Designing a minibinder against a Streptomyces aminoglycoside phosphotransferase family protein

An arginine on a β-strand, with a patch of nonpolar side chains nearby, marked the binding site on the target, an aminoglycoside phosphotransferase family protein from Streptomyces. Every structure here, and every gain, loss or tie in binding, was estimated by computation rather than measured.

Target sequence: MARAGQEDAAAREVRVARWLAGHGIPAVRPLPVDQPVTAGDGRPVTFWEELPEHRQGSLAAVATLVRRLHQLPMPPAELGLRPLDPFVRVEERIDAATTLPAEDRRWLQDHHATVQAAWAELPEGMPHRAIHGDAWPGNLVATARGPLVMDLERFAVGPPEWDLLSVAIRTTTTGVSTEAEYAEYVTVYGWDVREWEGYETIARARELRMLTYAAQHAARDSAWAKEAQHRVDCVRGRRGPRPWRWTGIM

Starting binder, 66 residues: MEIDDYDDGKKVVAIDEEVGVYLFVDDDNKLYYISKGGVSFKVRIYDDDDFFDDYDDIIKLFLRII

Folding the sequences together gives this model.
């Protein structure tokens, strides 16, 4: 998936941004030129309007944007959106996570297979549609000119519940949001994804993605190594019930 | 990861002084941006964990498309 996959992803991100603009969704804006372009080493490059000063969106504002995104029409085939892959790079990252004990890595490989099997058996939910893929307050932000949708690379066709999880998991897993804060999100969106029978399965898929993201960086950063091990311990049941405390490392 | 959480670690990695174009990188978020005439643009370089150091090429690409 090297250069050819990167060029396709770059082109798709530009098309998504233009599609969102055409539907009145405030999103990052690519320059109105033919792109991506190719660097001398074959690497795709894209150019975008300056990212304005911004801060994390309030949960009410995030819920409003997520509702608007989920109400968009089915994207045209020319957009090239793929079905959601909740396990993108998970196996690769587990295999590369040499800072974790070998026994933990073997457990994670088995756990990955278990969660994949559970995902295949997800109960019926909302109809699949365009989803952001990573719809949390760091990507659905506040600016002086209003809200802005950022980081379009994960856009997919998939369950809307995956986007709702991006906020719900902050209460049920990572411990960064209180129940009171989350209640505002639920009120504005109109439904609490935690009530869905499939919630535990999608939460475990996201936990695995967040864990393997930390493990990916662990060899180069001892703070990430400690966080990755903590997340393994949580998922394996060594740290009691959810929620835990998961932190972002800079 | 938040942009306002960076210290002032932004670095100029390429310059075309004749036309007044600057390319900046912020390693913490892998954020690249290019400045011309007081206007800034976000640049995305699609890397696959490979090292990239041909920043002068990025300025040339930018100047070709604007």
């Amino acid at each position: 998936m090297a250069r050819a996959g990167q060029e396709d992803a770059a082109a798709r991100e530009v098309r998504v941004a233009r599609w969102l603009a055409g539907h009145g969704i405030p999103a990052v804006r690519p320059l109105p030129v033919d792109q991506p372009v190719t660097a001398g080493d074959g690497r795709p490059v894209t150019f975008w309007e300056e990212l304005p000063e911004h801060r994390q969106g309030s949960l009410a504002a995030v819920a409003t944007l997520v509702r608007r995104l989920h109400q968009l029409p089915m994207p045209p085939a020319e957009l090239g959106l793929r079905p959601l892959d909740p396990f993108v790079r998970v196996e690769e990252r587990i295999d590369a996570a040499t800072t974790l004990p070998a026994e933990d890595r073997r457990w994670l490989q088995d756990h990955h297979a278990t969660v994949q099997a559970a995902w295949a058996e997800l109960p019926e939910g909302m109809p699949h549609r365009a989803i952001h893929g990573d719809a949390w307050p760091g990507n659905l932000v506040a600016t002086a000119r209003g809200p802005l949708v950022m980081d379009l690379e994960r856009f997919a066709v998939g369950p809307p519940e995956w986007d709702l999880l991006s906020v719900a998991i902050r209460t049920t897993t990572t411990g960064v949001s209180t129940e009171a804060e989350y209640a505002e999100y639920v009120t504005v969106y109109g439904w609490d994804v935690r009530e869905w029978e499939g919630y535990e399965t999608i939460a475990r898929a996201r936990e695995l993605r967040m864990l393997t993201y930390a493990a990916q960086h662990a060899a180069r950063d001892s703070a990430w190594a400690k966080e990755a091990q903590h997340r393994v311990d949580c998922v394996r049941g060594r740290r009691g019930p959810r929620p835990w405390r998961w932190t972002g490392i800079m | 990861m938040e942009i306002d959480d960076y210290d002032d670690g932004k670095k100029v990695v390429a310059i075309d002084e004749e036309v007044g174009v600057y390319l900046f990188v912020d390693d913490d978020n892998k954020l690249y941006y290019i400045s011309k005439g007081g206007v800034s643009f976000k640049v995305r370089i699609y890397d696959d964990d490979d090292f990239f150091d041909d920043y002068d090429d990025i300025i040339k690409l930018f100047l070709r498309i604007i």

The binder's fourth strand paired with the target's backbone between Pro44 and Trp48. The following loop ran past that arginine, target Arg43, and the binder's helix covered target Val33, Val37, Val45 and Phe47. Each design made replacements in the best binder so far, the baseline, and was compared with it.

Design 1. With S40T, D48P and F52N, predicted binding was about unchanged. On the fourth strand, binder Thr40 rested against target Glu50 as the serine had. In the loop, Pro48 only grazed the target and Asn52 gave up the phenylalanine's packing on target Arg43. Binder Phe51 took up packing there, perhaps compensating. The starting design remained the baseline.

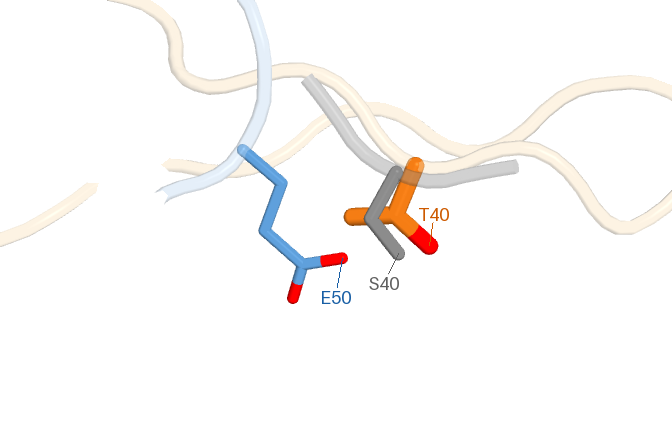
S40T beside target Glu50, with the old side chain gray, the new one orange and target residues blue, as in all the close-ups. Only one of the repeated predictions is pictured each time, with dashes for its possible hydrogen bonds; only those that persist from model to model count as bonds in the text.

Design 2. V43A and D49Y gave a binder predicted to bind far more weakly, and were dropped. Binder Ala43 still met target Phe47 from the pairing strand, while loop position 49 had no stable contact before or after. Removing two methyl groups may have loosened the nonpolar packing, but the contacts showed no clear cause.

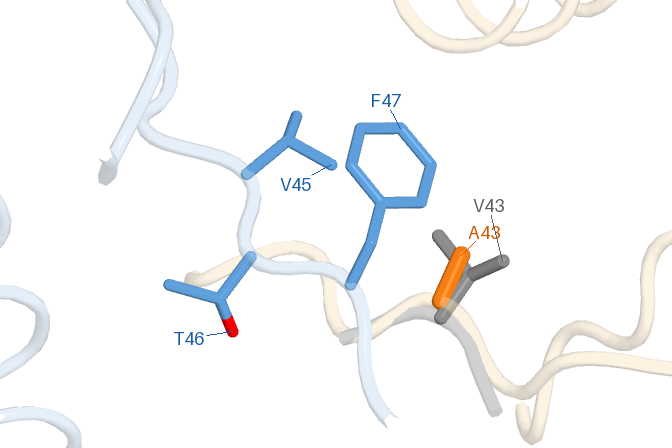
V43A with target Val45, Thr46 and Phe47.

Design 3. E2L, F52Y and F62S together were predicted to bind far more weakly, leaving the baseline in place. No reliable bound arrangement emerged. Binder Glu2 had made no lasting contact, Phe52 had lain against target Arg43, and Phe62 in the helix against target Phe47. Trading that last ring for a small polar serine was a plausible cause, though untested alone.

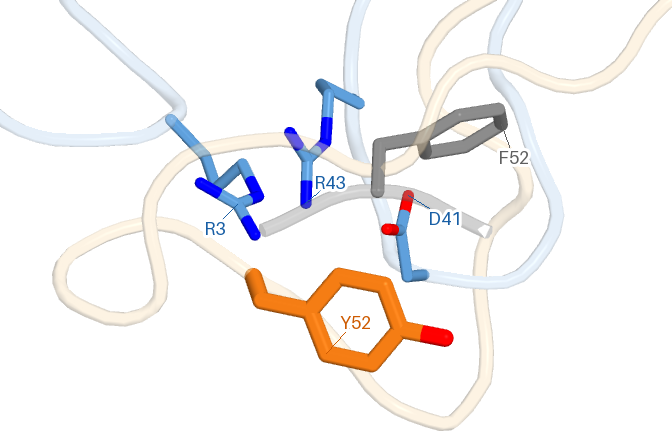
F52Y laid onto the earlier pose, with target Arg3, Asp41 and Arg43.

Design 4. M1I, F41L and F51M made little difference to predicted binding and were not kept. On the strand, binder Leu41 preserved the contact with target Leu31 and also reached Trp48, suggesting that an aliphatic side chain could serve here. Binder Met51 retained the backbone hydrogen bond to target Arg43, and position 1 stayed off the interface.

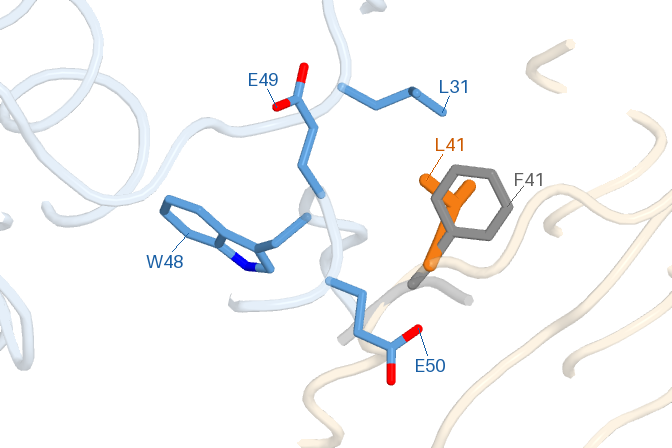
F41L among target Leu31, Trp48, Glu49 and Glu50.

Design 5. The S40G and L61S variant was predicted to bind more weakly and was set aside. Binder Gly40 scarcely reached target Glu50. In the helix, Leu61 had covered target Val37, Thr38 and Ala39, whereas serine packed only against Phe47. Either loss of packing could have mattered, and glycine also tends to destabilize strands.

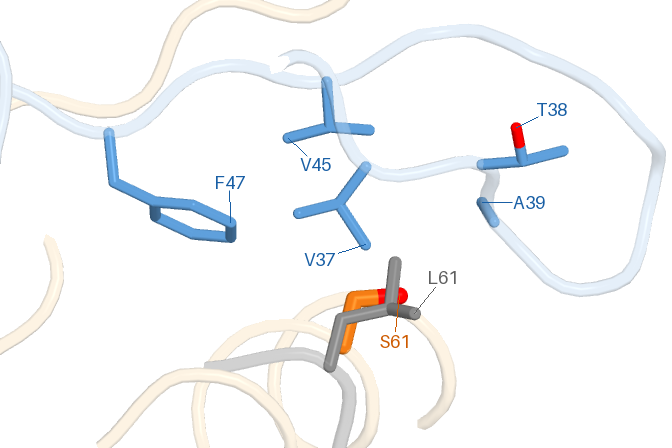
L61S with target Val37, Thr38, Ala39, Val45 and Phe47.

Design 6. I65A alone was predicted to bind more tightly and became the baseline. Near the end of the binder's helix, isoleucine had touched target Val33 and Phe47; alanine kept only Val33. Binder Ile58 also left target Phe47, while binder Ser40 gained a hydrogen bond to target Glu50. Alanine suits helices better than β-branched isoleucine and may have eased crowding, although the contacts did not establish this.

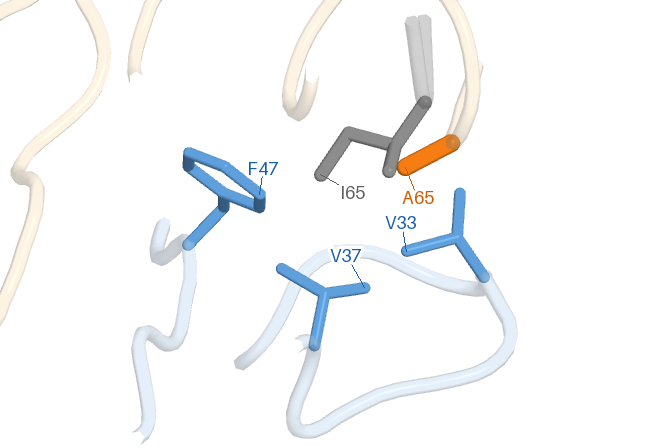
I65A facing target Val33, Val37 and Phe47.

Design 7. After D47E and I66L, the binder was predicted to bind more weakly, so neither was retained. In the baseline, loop residue Asp47 formed a salt bridge with target Arg43. Glutamate, one methylene longer, kept the packing but lost the bridge, perhaps through poorer geometry. The binder's terminal residue brushed target Leu31 and Val33 either way, and its contribution could not be separated.

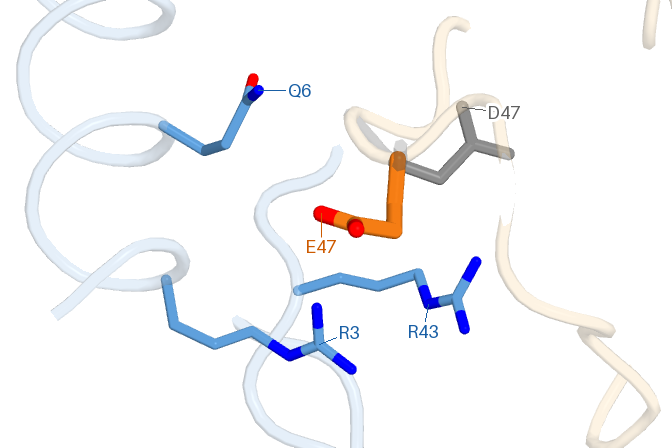
D47E near target Arg3, Gln6 and Arg43.

Design 8. F51Y left predicted binding essentially level, and the baseline stood. This binder loop residue hydrogen-bonded to target Arg43 through its backbone, so an extra hydroxyl on the ring presumably had little to offer.

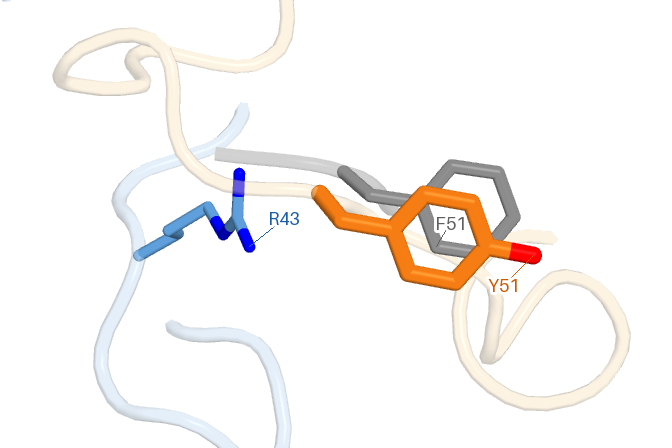
F51Y beside target Arg43.

Design 9. F51P, F52N and D53I yielded a design predicted to bind more tightly, and all three were carried forward. The binder shifted on the target. Its Pro51 lost the backbone bond to target Arg43, and Asn52 and Ile53 only skimmed that residue. Binder Asp50, however, gained a salt bridge and a backbone hydrogen bond to the arginine, and Ala65 reached target Phe47. The loop may have settled into a better shape, but no single replacement could be credited.

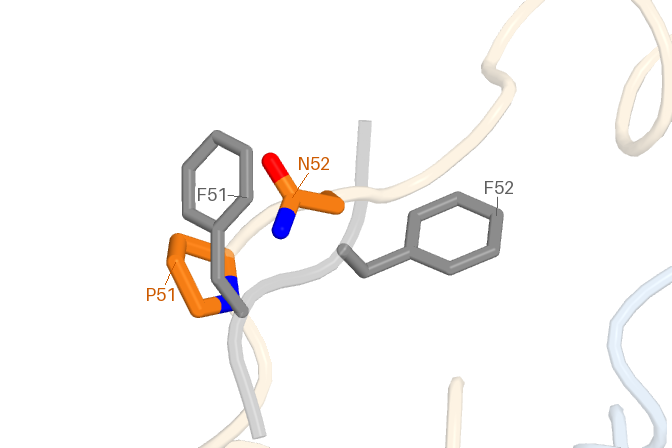
F52N and F51P, with the old binder laid onto the new pose and no target residue close enough to draw.

Design 10. With D4Y, the prediction hardly moved, and the baseline was kept. Near the binder's N-terminus, aspartate had just brushed target Trp136 and Ile249, and tyrosine found no stable partner. The position appeared peripheral.

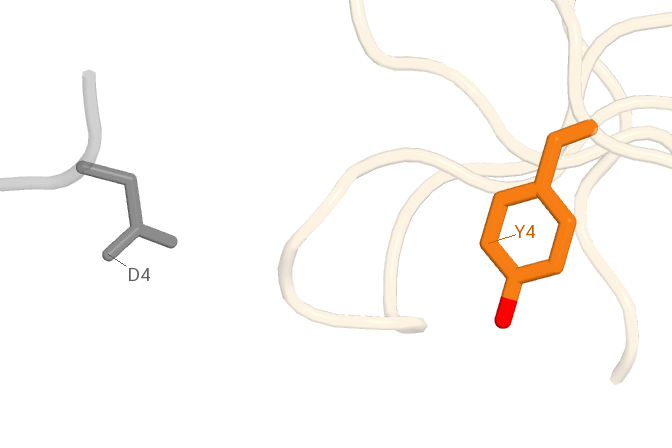
D4Y, with the old binder laid onto the new pose and no target residue within drawing range.

Design 11. Combining I45Q, Y46W and I66Y produced a binder predicted to bind far more weakly, which was discarded. The pose moved, and polar Gln45 on the binder's strand lost isoleucine's packing against target Arg43 and Val45. Binder Trp46 still lay against the target's helix, but lacked tyrosine's hydrogen bond to target Glu13 and its backbone pairing with Pro44. Binder Tyr66 remained marginal. Disturbed packing at the strand's end seemed a likely explanation.

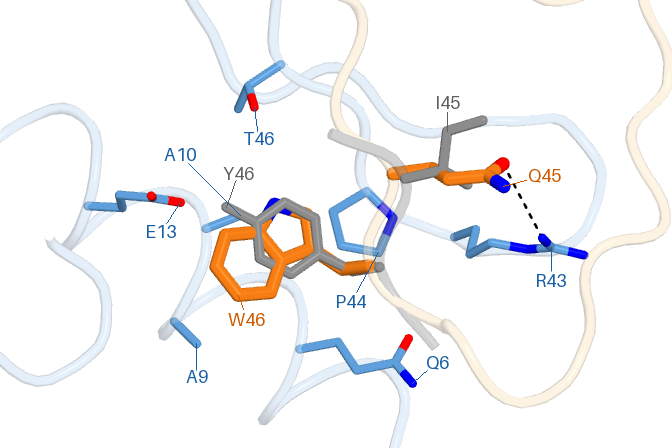
Y46W and I45Q, with target residues including Ala10, Glu13, Arg43 and Pro44.

Design 12. I53E by itself was predicted to bind far more weakly, so isoleucine stayed. The new glutamate in the binder's loop did form a salt bridge with target Arg43, which isoleucine had only grazed, but binder Asp50 lost its own. The acids may have competed for one arginine, crowding an already acidic loop with negative charge.

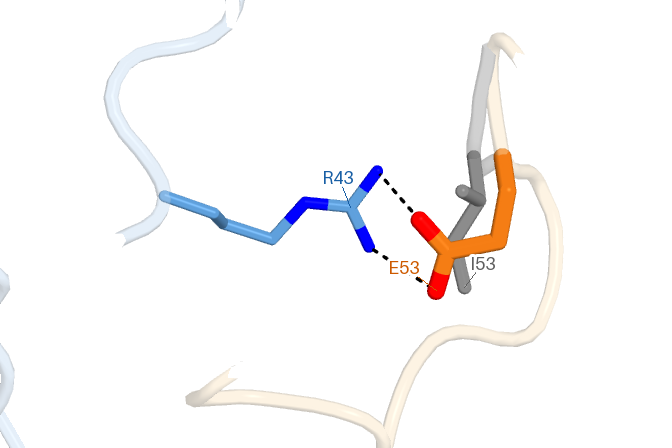
I53E beside target Arg43.

Design 13. Y33Q was predicted to bind about as well as the baseline and was not adopted. On the binder's third strand, tyrosine had packed against target Glu50, which glutamine hardly reached. That contact apparently contributed little.

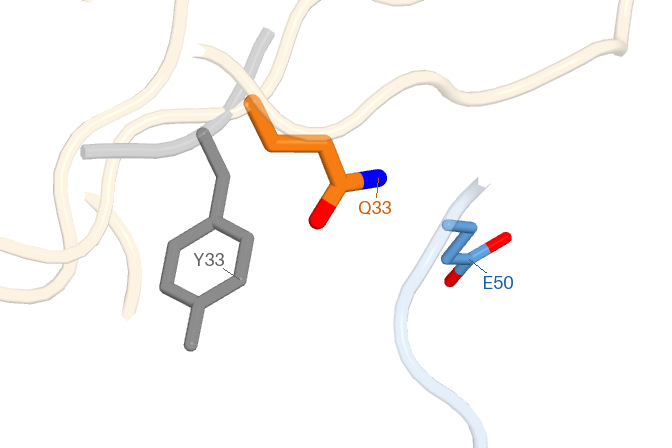
Y33Q near target Glu50.

Design 14. K42Y, L61A and F62Y led to a design predicted to bind more weakly, and the baseline held. Despite a shifted pose, binder Tyr42 kept lysine's backbone pairing and packing with target Trp48, and Tyr62 still met target Phe47. Binder Ala61 retained target Val37 but lost Thr38 and Ala39. As in design 5, shortening this leucine was a suspect, though again it was not isolated.

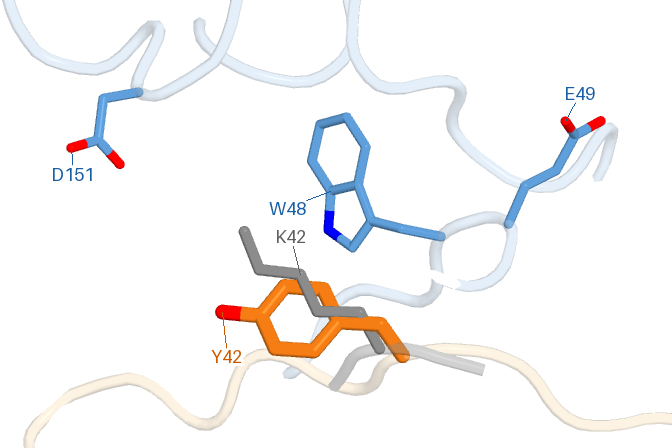
K42Y with target Trp48, Glu49 and Asp151.

Design 15. R44S, Y46S and D47H had almost no net effect on predicted binding and were left behind. Binder Ser44 kept the backbone pairing with target Thr46 but lost arginine's salt bridges to Glu13 and Glu153. Binder Ser46 gave up tyrosine's contacts for a backbone bond to target Arg43, and binder His47 only grazed that arginine. The pose shifted, yet the contacts did not explain why such losses were tolerated. Losing Tyr46 was therefore unlikely to account for design 11 by itself.

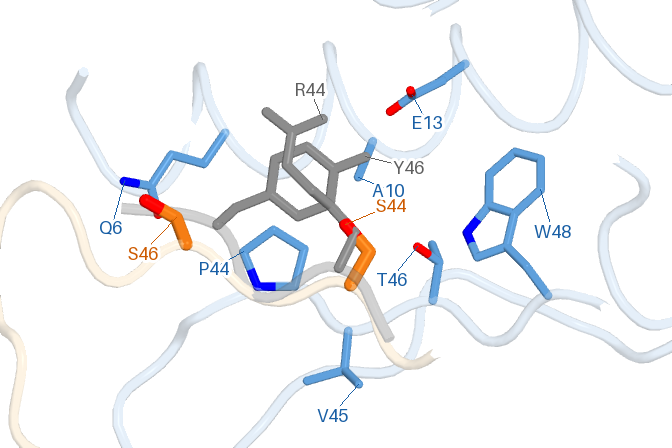
Y46S and R44S, with target residues including Gln6, Ala10, Glu13 and Thr46.

Design 16. With S40T and D50R, the binder was predicted to bind more tightly, and both entered the baseline. Binder Thr40 packed on target Glu50 as before. Binder Arg50 gave up salt bridges to target Arg3 and Arg43 and brought like charge near them, but packed against Arg43, kept its backbone bond to it, and hydrogen-bonded to the backbone of target Asp41. In the shifted pose, binder Pro51 and Ile53 also engaged target Arg43. These gains may have outweighed the repulsion, though D50R was never tested alone.

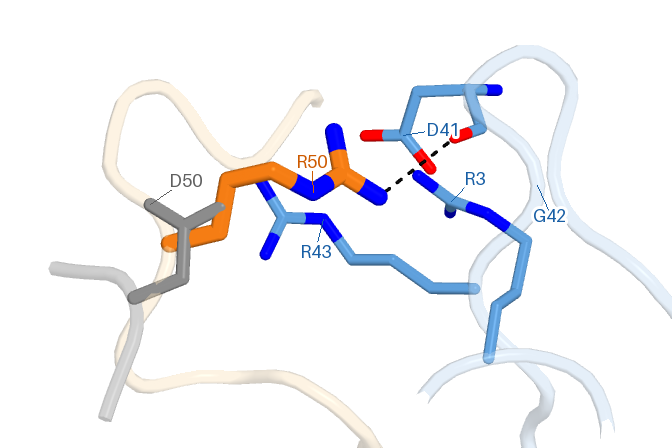
D50R with target Arg3, Asp41, Gly42 and Arg43.

Design 16 was the best overall, carrying S40T, D50R, F51P, F52N, D53I and I65A. It had a confidently modelled interface and was predicted to bind far more tightly than the start.

Final binder: MEIDDYDDGKKVVAIDEEVGVYLFVDDDNKLYYISKGGVTFKVRIYDDDRPNIDYDDIIKLFLRAI

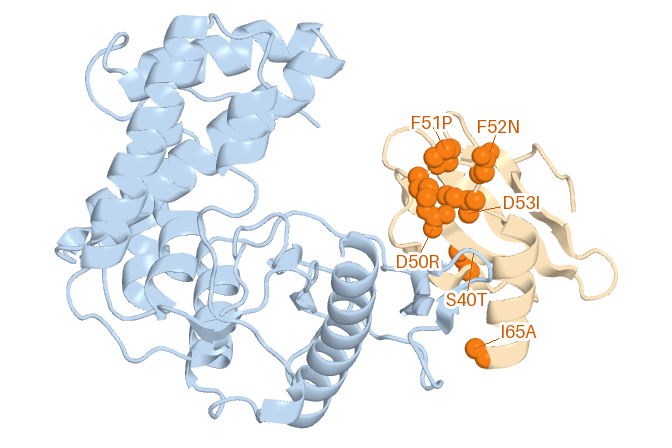
The final complex, with the target pale blue, the binder pale orange and side chains that differ from the start as orange spheres.

The predictions favored a binder paired through its backbone at positions 42, 44 and 46 with target Trp48, Thr46 and Pro44, with nonpolar packing alongside. That meant binder Phe41 or Leu41 against target Leu31, Val43 and Phe62 against target Phe47, Leu61 over target Val37 and Ala39, and a small alanine at 65. Designs that shrank binder positions 43, 61 or 62, or made Ile45 polar, were all predicted to bind more weakly, although each carried other replacements. Binder Arg44 and Tyr46 complemented target Glu13 but appeared dispensable. Around target Arg43, the models favored backbone hydrogen bonds and packing from a loop bearing Arg50, Pro51, Asn52 and Ile53. Glutamate at binder position 53 was the clearest thing to avoid, even though it formed a salt bridge.